Side-chain recognition between a minibinder and a threonine transporter

The starting design is a 93-residue minibinder that lays two helices against a threonine transporter from Pseudomonadota, possibly a single domain of that protein.

Target sequence: MIFTNTALFNGTIETGLRSLMILEAFYPKNLDLDSISLLDYFVVHTADLCGPESLHPTVSARVGEYRVRRKLIQEGLQMLIRISLVSVIEATDGIRFVSADDAPAFVKLLATDYNRNLSDRAIWLAQRAQRQGDSFFAEMRAYIDRWTLEFQADEGYASA

Starting binder: MSKEELEELLKFLEKRFEEWKEIIAMLKELLKELKDMIKRYEESKDDGGGGSLSPEEIKRMRAALKFAQKFVKEILEDIEEDIEEVKRALEEQ

Predicted structure:
């Protein structure tokens, strides 16, 4: 697999906390797993969308970690639901997630400089999503698809 | 990854590790304060000046802080593993 470096930065607990902070920033809008997965990548790489300086080093962005992260996000959300920090909404078009009433107080207990900067970036993403709607999510999807192809091309010399 | 990229990752991970260590130290102090508040409440006939919180609020706060402490300990373990992985990769340079 090409994910040896992707185990870095992607513990289930840390991934869950990022998801919670994203849901907090988007509240009261609920989000599905695909939307949370896109936002999880960009919340630490906001410079890729011409936003604030990225929280994670650029090298961590370019390793093909996106699909492994989706499973970790799902596991993190399940943990947060069990402890009532996230609520599930069963819509006709699928499962959606929203932060629960106790989530702001929990996040305040974990106020590192990193987490404060992460919250600011999640808010920045939420503001863009509010202004642009579904076209913003399509933009993020297209960006991920593009560098996924470029990553595979860069790795392709050994297999050719 | 290049040596320079690995060194950048290491600095980033070590900074995150130190920030989380500060949080776990703060959570430990808050738990100590709550334990003292519970003790004073249980020893008092009247709580005329000792605390502003009900026993039920104190109980919920203690549970939340205990959960947060476990949560941060697991994060520290994950970051520590990442640091060791990057250090091993640097030694192979």
């Amino acid at each position: 697999m090409i994910f040896t470096n992707t185990a870095l930065f992607n513990g289930t607990i840390e991934t869950g906390l990022r998801s919670l902070m994203i849901l907090e920033a988007f509240y009261p809008k609920n989000l599905d797993l695909d939307s949370i997965s896109l936002l999880d990548y960009f919340v630490v790489h906001t410079a890729d969308l011409c936003g604030p300086e990225s929280l994670h080093p650029t090298v961590s962005a370019r390793v093909g970690e996106y699909r492994v992260r989706r499973k970790l996000i799902q596991e993190g959300l399940q943990m947060l639901i069990r402890i009532s920090l996230v609520s599930v909404i069963e819509a006709t078009d699928g499962i959606r997630f929203v932060s629960a009433d106790d989530a702001p107080a929990f996040v305040k207990l974990l106020a590192t400089d990193y987490n404060r900067n992460l919250s600011d970036r999640a808010i920045w993403l939420a503001q863009r999503a509010q202004r642009q709607g579904d076209s913003f999510f399509a933009e993020m999807r297209a960006y991920i698809d593009r560098w996924t192809l470029e990553f595979q091309a860069d790795e392709g010399y050994a297999s050719a | 990854m290049s040596k320079e990229e690995l060194e950048e990752l290491l600095k980033f991970l070590e900074k995150r590790f130190e920030e989380w260590k500060e949080i776990i130290a703060m959570l430990k102090e808050l738990l100590k304060e709550l334990k003292d508040m519970i003790k004073r409440y249980e020893e008092s006939k009247d709580d005329g000046g000792g605390g502003s919180l009900s026993p039920e609020e104190i109980k919920r706060m203690r549970a939340a802080l205990k959960f947060a402490q476990k949560f941060v300990k697991e994060i520290l373990e994950d970051i520590e593993e990442d640091i060791e992985e990057v250090k091993r990769a640097l030694e192979e340079q």

The binder's first helix runs past the target's Val59, Phe9 and the stretch from Leu110 to Asn115, with binder Arg16 forming a salt bridge to target Glu14. On the second helix, Phe71 rests among the target's Ile13, Leu17, Met79, Phe106 and Leu110. All structures and effects here come from prediction, not measurement, and real binding may differ.

The first step, p.Ile23Gln/p.Met26Ile, appears in the model to leave the binder far better at binding the target. Ile23 only lies against target Leu110 and Thr112. Gln23 keeps that packing and adds hydrogen bonds to the target's Asn115 and the backbone of Leu109 and Ala111, suggesting that this loop suits an amide. Residue 26 only grazes the target before and after, but the swaps are not tested separately. Both are carried forward.

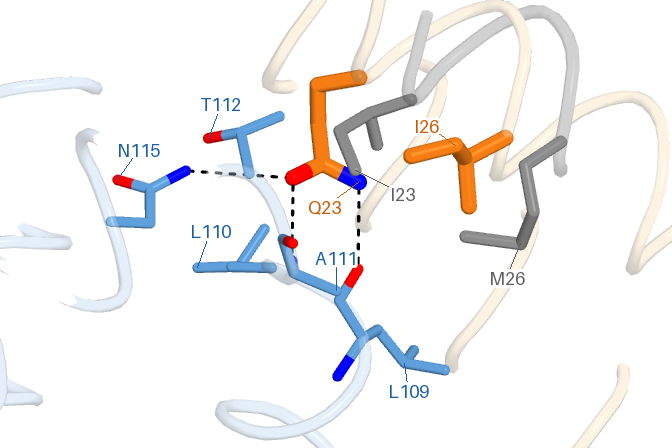
The p.Ile23Gln/p.Met26Ile swaps beside target residues Leu109 to Thr112 and Asn115, with old side chains gray, new ones orange and target residues blue. Only one of the repeated predictions is pictured each time, with dashes for its possible hydrogen bonds; the description keeps to bonds found in a majority of the models.

Against the best design so far, p.Glu5Leu/p.Glu19Phe/p.Leu65Trp sharply lowers predicted affinity. The binder adopts another pose: residue 19 leaves target Tyr114 for Gly11 and Glu14, Leu5 meets target Leu85 and Asp102, and Trp65 loses the hold Leu65 has on target Leu109. No single swap can be blamed, and none is kept.

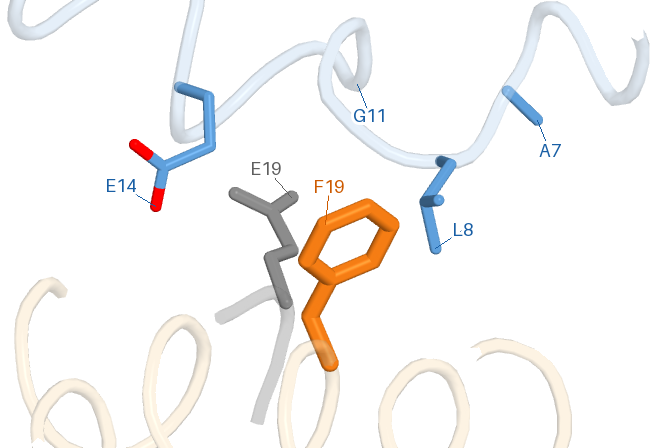
The p.Glu19Phe swap near target Ala7, Leu8, Gly11 and Glu14, with the old binder laid onto the new pose.

With p.Ile75Phe/p.Asp78Thr, the modelled association is strongly disfavored. Ile75 ordinarily sits against target Ile13 and Glu14, and Asp78 skims target Gly11. The variant has no reliable placement, so its contacts cannot explain the loss, and it is dropped.

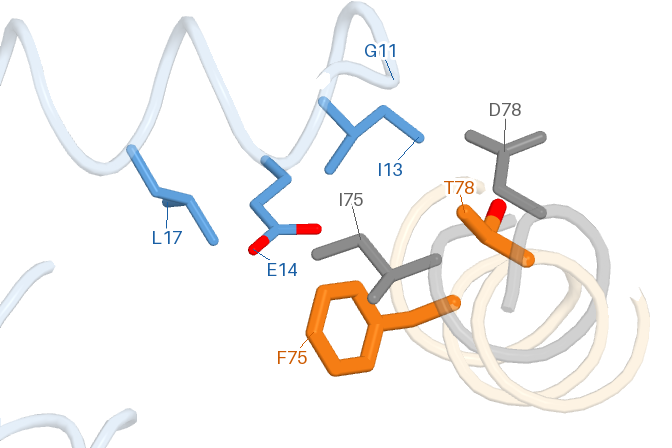
The p.Ile75Phe/p.Asp78Thr swaps with target Gly11, Ile13, Glu14 and Leu17.

In the model, p.Glu74Trp leaves the binder much worse at binding. Both side chains touch target Ile13, but elsewhere binder Gln23 loses its bond to target Asn115 and binder Glu22 leaves target Thr112. The bulky indole may shift how the binder sits. Glu74 stays.

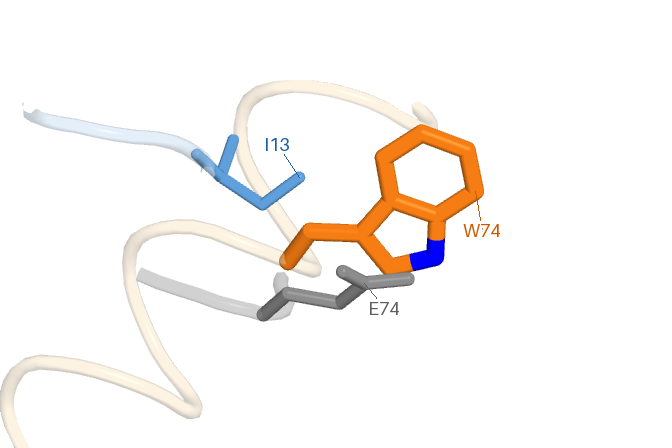
The p.Glu74Trp swap beside target Ile13.

The pair p.Glu19Asp/p.Ile75Ser lowers predicted affinity. Asp19 adds hydrogen bonds to target Thr112 and the Tyr114 backbone, whereas small, polar Ser75 scarcely reaches target Ile13, and binder Phe71 loses target Ile83. The lost packing may outweigh the new bonds, and the pair is discarded.

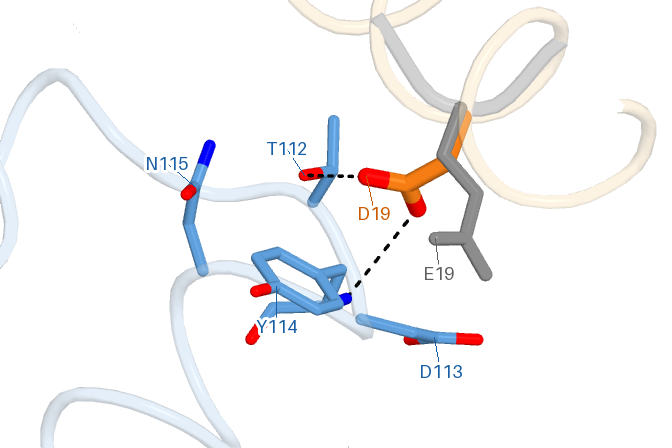
The p.Glu19Asp swap beside target Thr112 to Asn115.

For the binder carrying p.Ile75His, the computed association is heavily disfavored. No dependable pose emerges, so there are no new contacts to inspect. A flat, polar ring may be a poor substitute for the branched hydrocarbon against target Ile13 and Glu14. Ile75 remains.

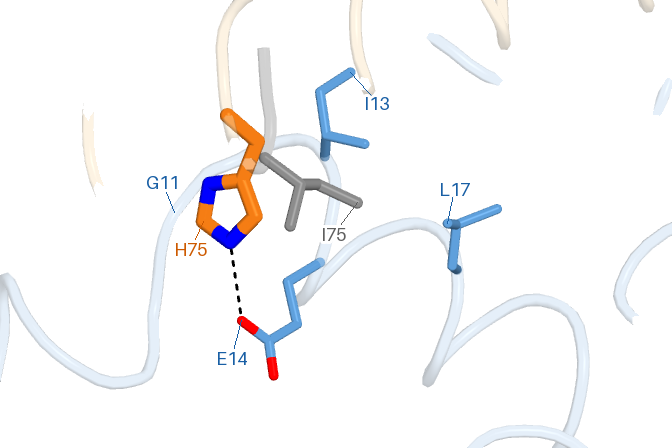
The p.Ile75His swap with target Gly11, Ile13, Glu14 and Leu17.

The swap p.Glu22Ser appears to leave the modelled binder worse at binding. Glu22 leans on target Thr112, while serine makes no lasting contact, and neighboring Gln23 loses its bonds to target Ala111 and Asn115. The longer side chain may help hold the helix against this loop, and it is retained.

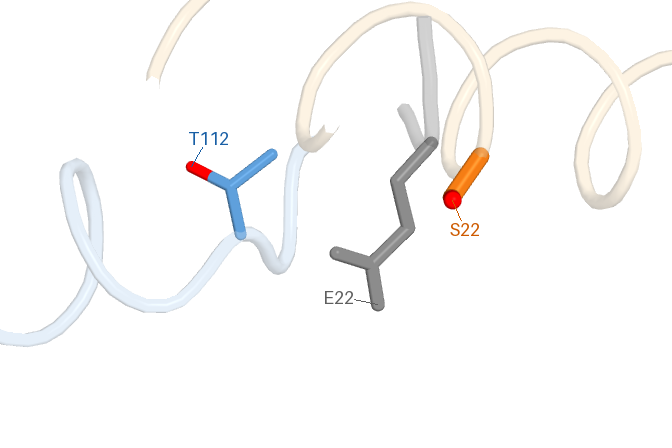
The p.Glu22Ser swap beside target Thr112.

Measured against the same computed baseline, p.Lys15Tyr raises predicted affinity. Lys15 has no settled partner, but Tyr15 packs against target Tyr114, and binder Glu19 gains hydrogen bonds to target Thr112 and the Asp113 backbone. The aromatic pairing plausibly helps seat this part of the helix. Tyr15 joins the best design so far.

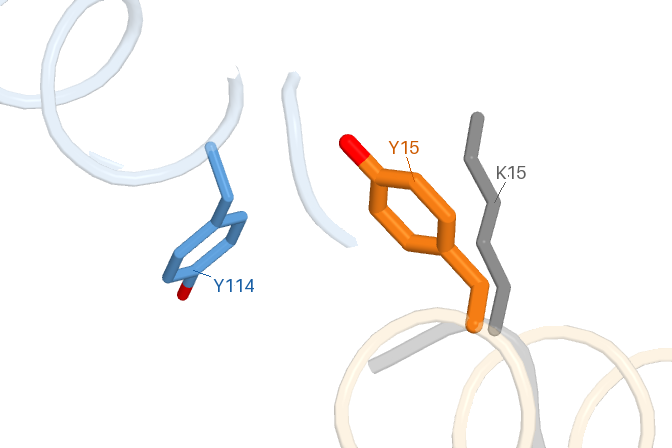
The p.Lys15Tyr swap beside target Tyr114.

With p.Ala25Glu/p.Phe67Ile/p.Asp78Glu, the modelled association is on par with the best design so far. Residue 25 stays clear of the target, residue 67 trades target Ile83 for Phe106, and Glu78 only brushes target Gly11 and Thr12. One hydrophobic contact seems to replace another, and the swaps are not adopted.

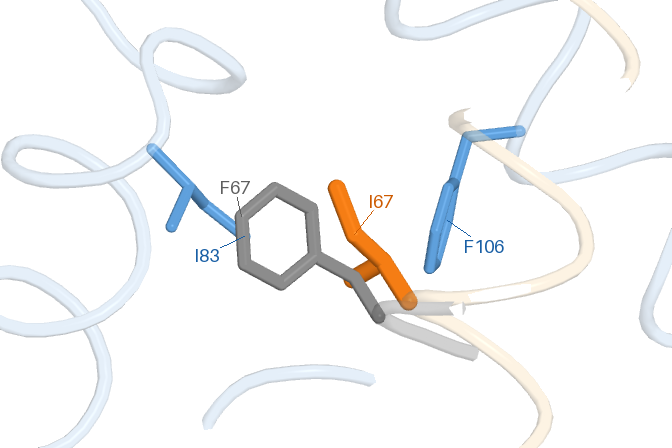
The p.Phe67Ile swap with target Ile83 and Phe106.

In the model, p.Glu5Asp/p.Phe67Val/p.Glu74Leu leaves the binder better at binding. Where Glu5 has no stable contact, Asp5 lies against target Val59 and forms a salt bridge with target Arg62. Residue 67 moves from target Ile83 to Phe106, and Leu74 offers target Ile13 a nonpolar neighbor in place of an acid. Binder Met1, Glu8 and Leu9 also gain packing around target Val59 and Val63, although Tyr15 slips from target Tyr114. The credit cannot be divided, and all three swaps are kept.

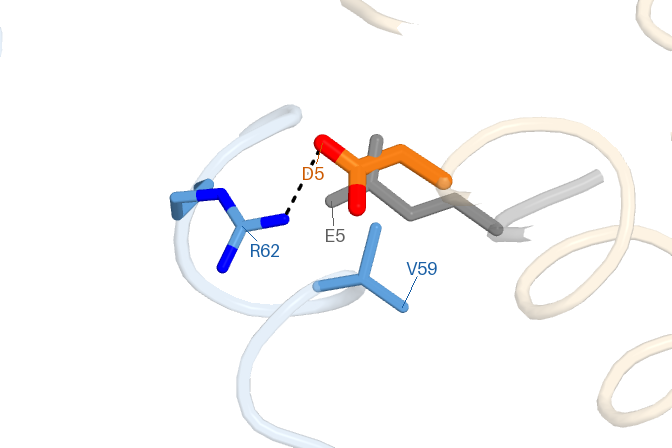
The p.Glu5Asp swap with target Val59 and Arg62.

The swap p.Phe71Met keeps predicted affinity at this new baseline. Methionine preserves the contacts with target Ile13, Leu17, Met79 and Phe106, giving up Ile83. The site seems to need hydrophobic bulk more than a ring. Phe71 stays.

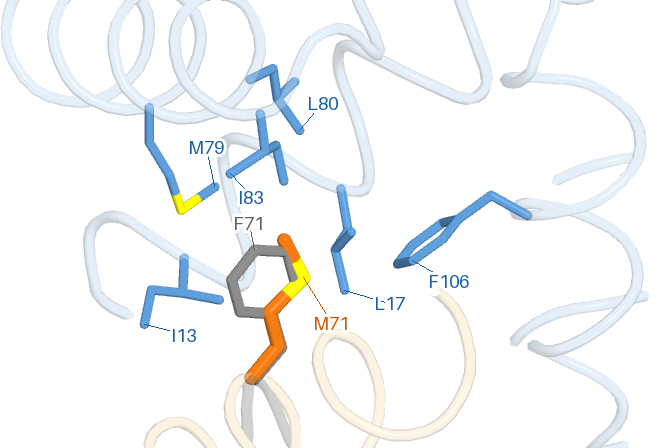
The p.Phe71Met swap among target Ile13, Leu17, Met79, Leu80, Ile83 and Phe106.

For p.Glu19Asp/p.Asp78Glu/p.Glu85Leu, the computed association matches the best design so far. Asp19 adds a hydrogen bond to target Thr112. Glu78 reaches the backbone of target Thr12, Ile13 and Glu14 but also approaches Glu14's negative charge, while Leu85 keeps target Ala7 and Leu8 and loses Phe3. Gains and costs may cancel, and nothing is carried forward.

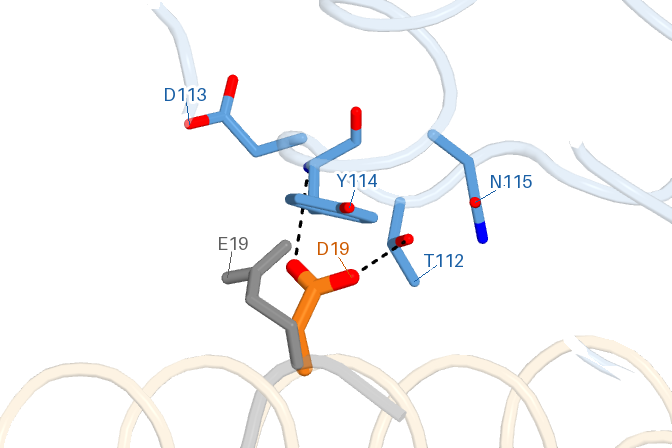
The p.Glu19Asp swap near target Thr112, Asp113, Tyr114 and Asn115.

The pair p.Tyr15Leu/p.Glu19Lys appears in the model to leave the binder far worse at binding. It removes a ring that grazes target Tyr114 and an acid that hydrogen-bonds to that residue's backbone. Lysine cannot accept such a bond, but the predicted placement is too uncertain to confirm a cause. The pair is set aside.

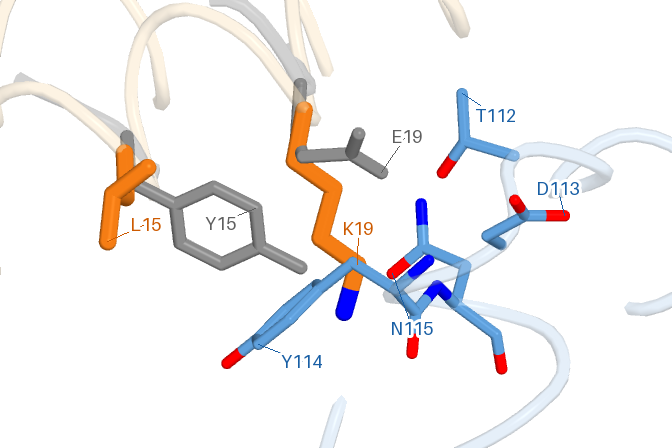
The p.Tyr15Leu/p.Glu19Lys variant laid onto the earlier design's pose, beside target Thr112 to Asn115.

With p.Leu9Tyr/p.Leu13Ile/p.Phe71Met, predicted affinity holds at baseline. Tyr9 keeps target Val63 and exchanges Val59 for Ser60, binder residue 13 has no steady partner in either form, and Met71 again covers most of phenylalanine's site. Binder Asp82 loses its contacts with target Leu8 and Phe9, with no evident net cost. The design is left unchanged.

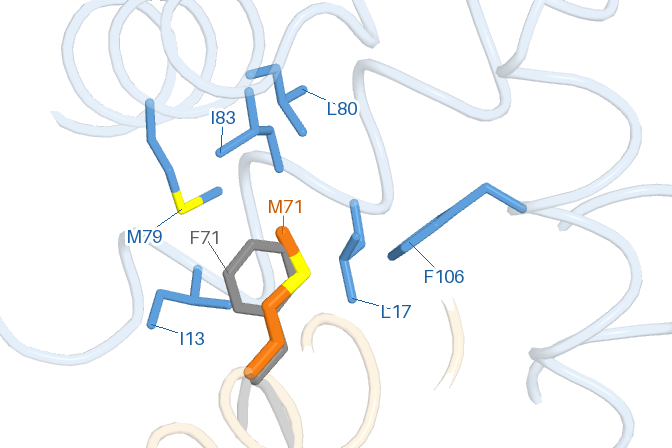
The p.Phe71Met swap with target Ile13, Leu17, Met79, Leu80, Ile83 and Phe106.

For the binder carrying p.Glu19Asp alone, the modelled association is level with the best design so far. The shorter acid keeps the bond to the target's Tyr114 backbone and adds one to Thr112, while binder Leu9 and Glu85 lose some packing. Either acid seems to serve, and Glu19 remains.

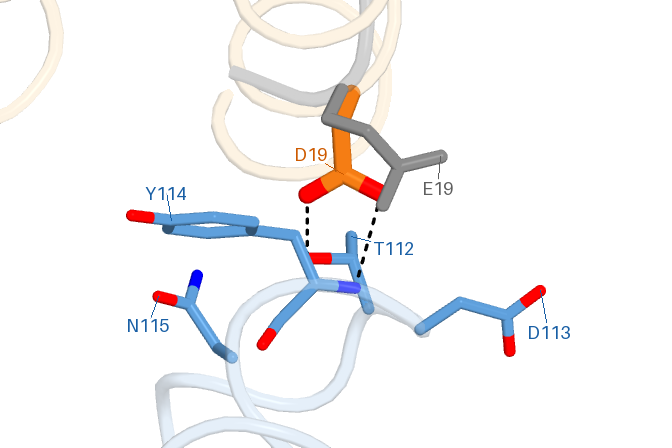
The p.Glu19Asp swap against target Thr112 to Asn115.

In the model, p.Ile75Ser/p.Asp78Glu leaves the binder worse at binding. Glu78 again bonds to the target backbone near the like charge of Glu14, while Ser75 makes only glancing contact with target Ile13, Glu14 and Leu17. Serine has now accompanied two losses, with partners that are tolerated in other steps, so reduced packing at position 75 is the likely cause. Neither swap is kept.

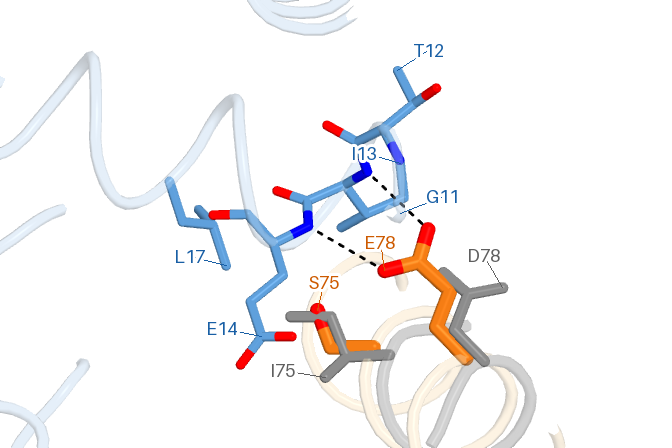
The p.Ile75Ser/p.Asp78Glu swaps with target Gly11 to Glu14 and Leu17.

Relative to the best design so far, p.Glu8Arg/p.Ile75Tyr/p.Glu85Gln greatly lowers predicted affinity. Arg8 trades packing on target Val59 for a bond to the Thr58 backbone, Gln85 retains only target Phe3, and the salt bridge from binder Asp5 to target Arg62 disappears. Tyr75 extends to target Leu17, yet like the other rings tried there it accompanies a large loss. The individual effects are unresolved, and the set is dropped.

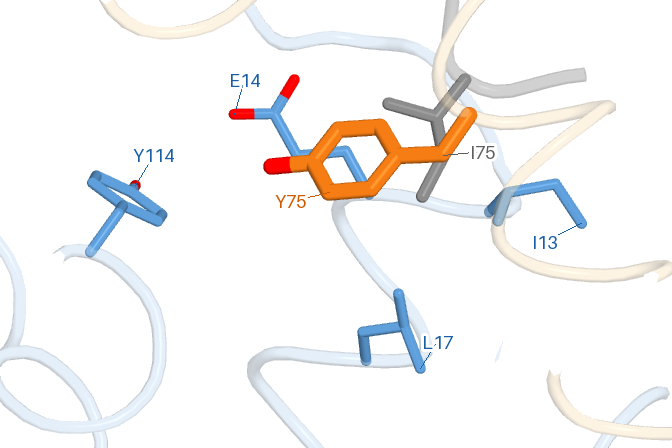
The p.Ile75Tyr swap with target Ile13, Glu14, Leu17 and Tyr114.

The best design overall carries p.Glu5Asp/p.Lys15Tyr/p.Ile23Gln/p.Met26Ile/p.Phe67Val/p.Glu74Leu. It is predicted to bind far better than the starting design, with a confidently modelled interface.

Final binder: MSKEDLEELLKFLEYRFEEWKEQIAILKELLKELKDMIKRYEESKDDGGGGSLSPEEIKRMRAALKVAQKFVKLILEDIEEDIEEVKRALEEQ

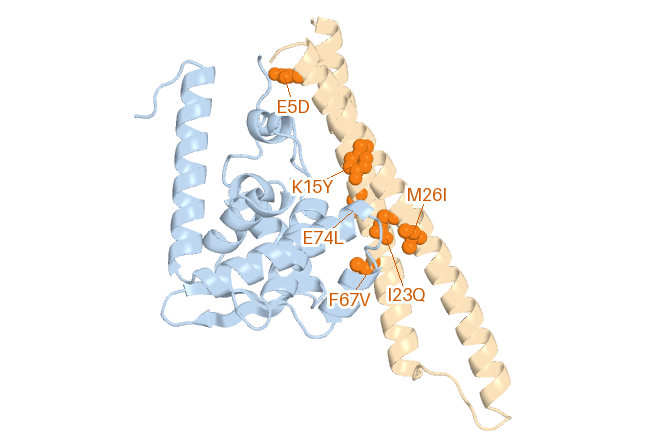
The final complex, with the target pale blue, the binder pale orange and side chains that differ from the start as orange spheres.

The predictions favor a binder that meets the target's Ile13, Leu17, Met79 and Phe106 with well-sized nonpolar side chains: phenylalanine or methionine at binder position 71, isoleucine at 75 and, in the best combination, valine at 67 and leucine at 74. Along the target's Leu109 to Asn115, they favor glutamine at 23 for hydrogen bonding, glutamate over serine at 22, an acid at 19 and tyrosine over lysine at 15. The best design also pairs binder Asp5 with target Arg62 and binder Arg16 with target Glu14.

The same predictions argue against tryptophan at 74, serine or a ring at 75 and, less certainly because other swaps came with them, phenylalanine or lysine at 19. Extra hydrogen bonds from 19 or 78 bring no clear computed gain, so they are unlikely to repay lost packing beside the target's Ile13.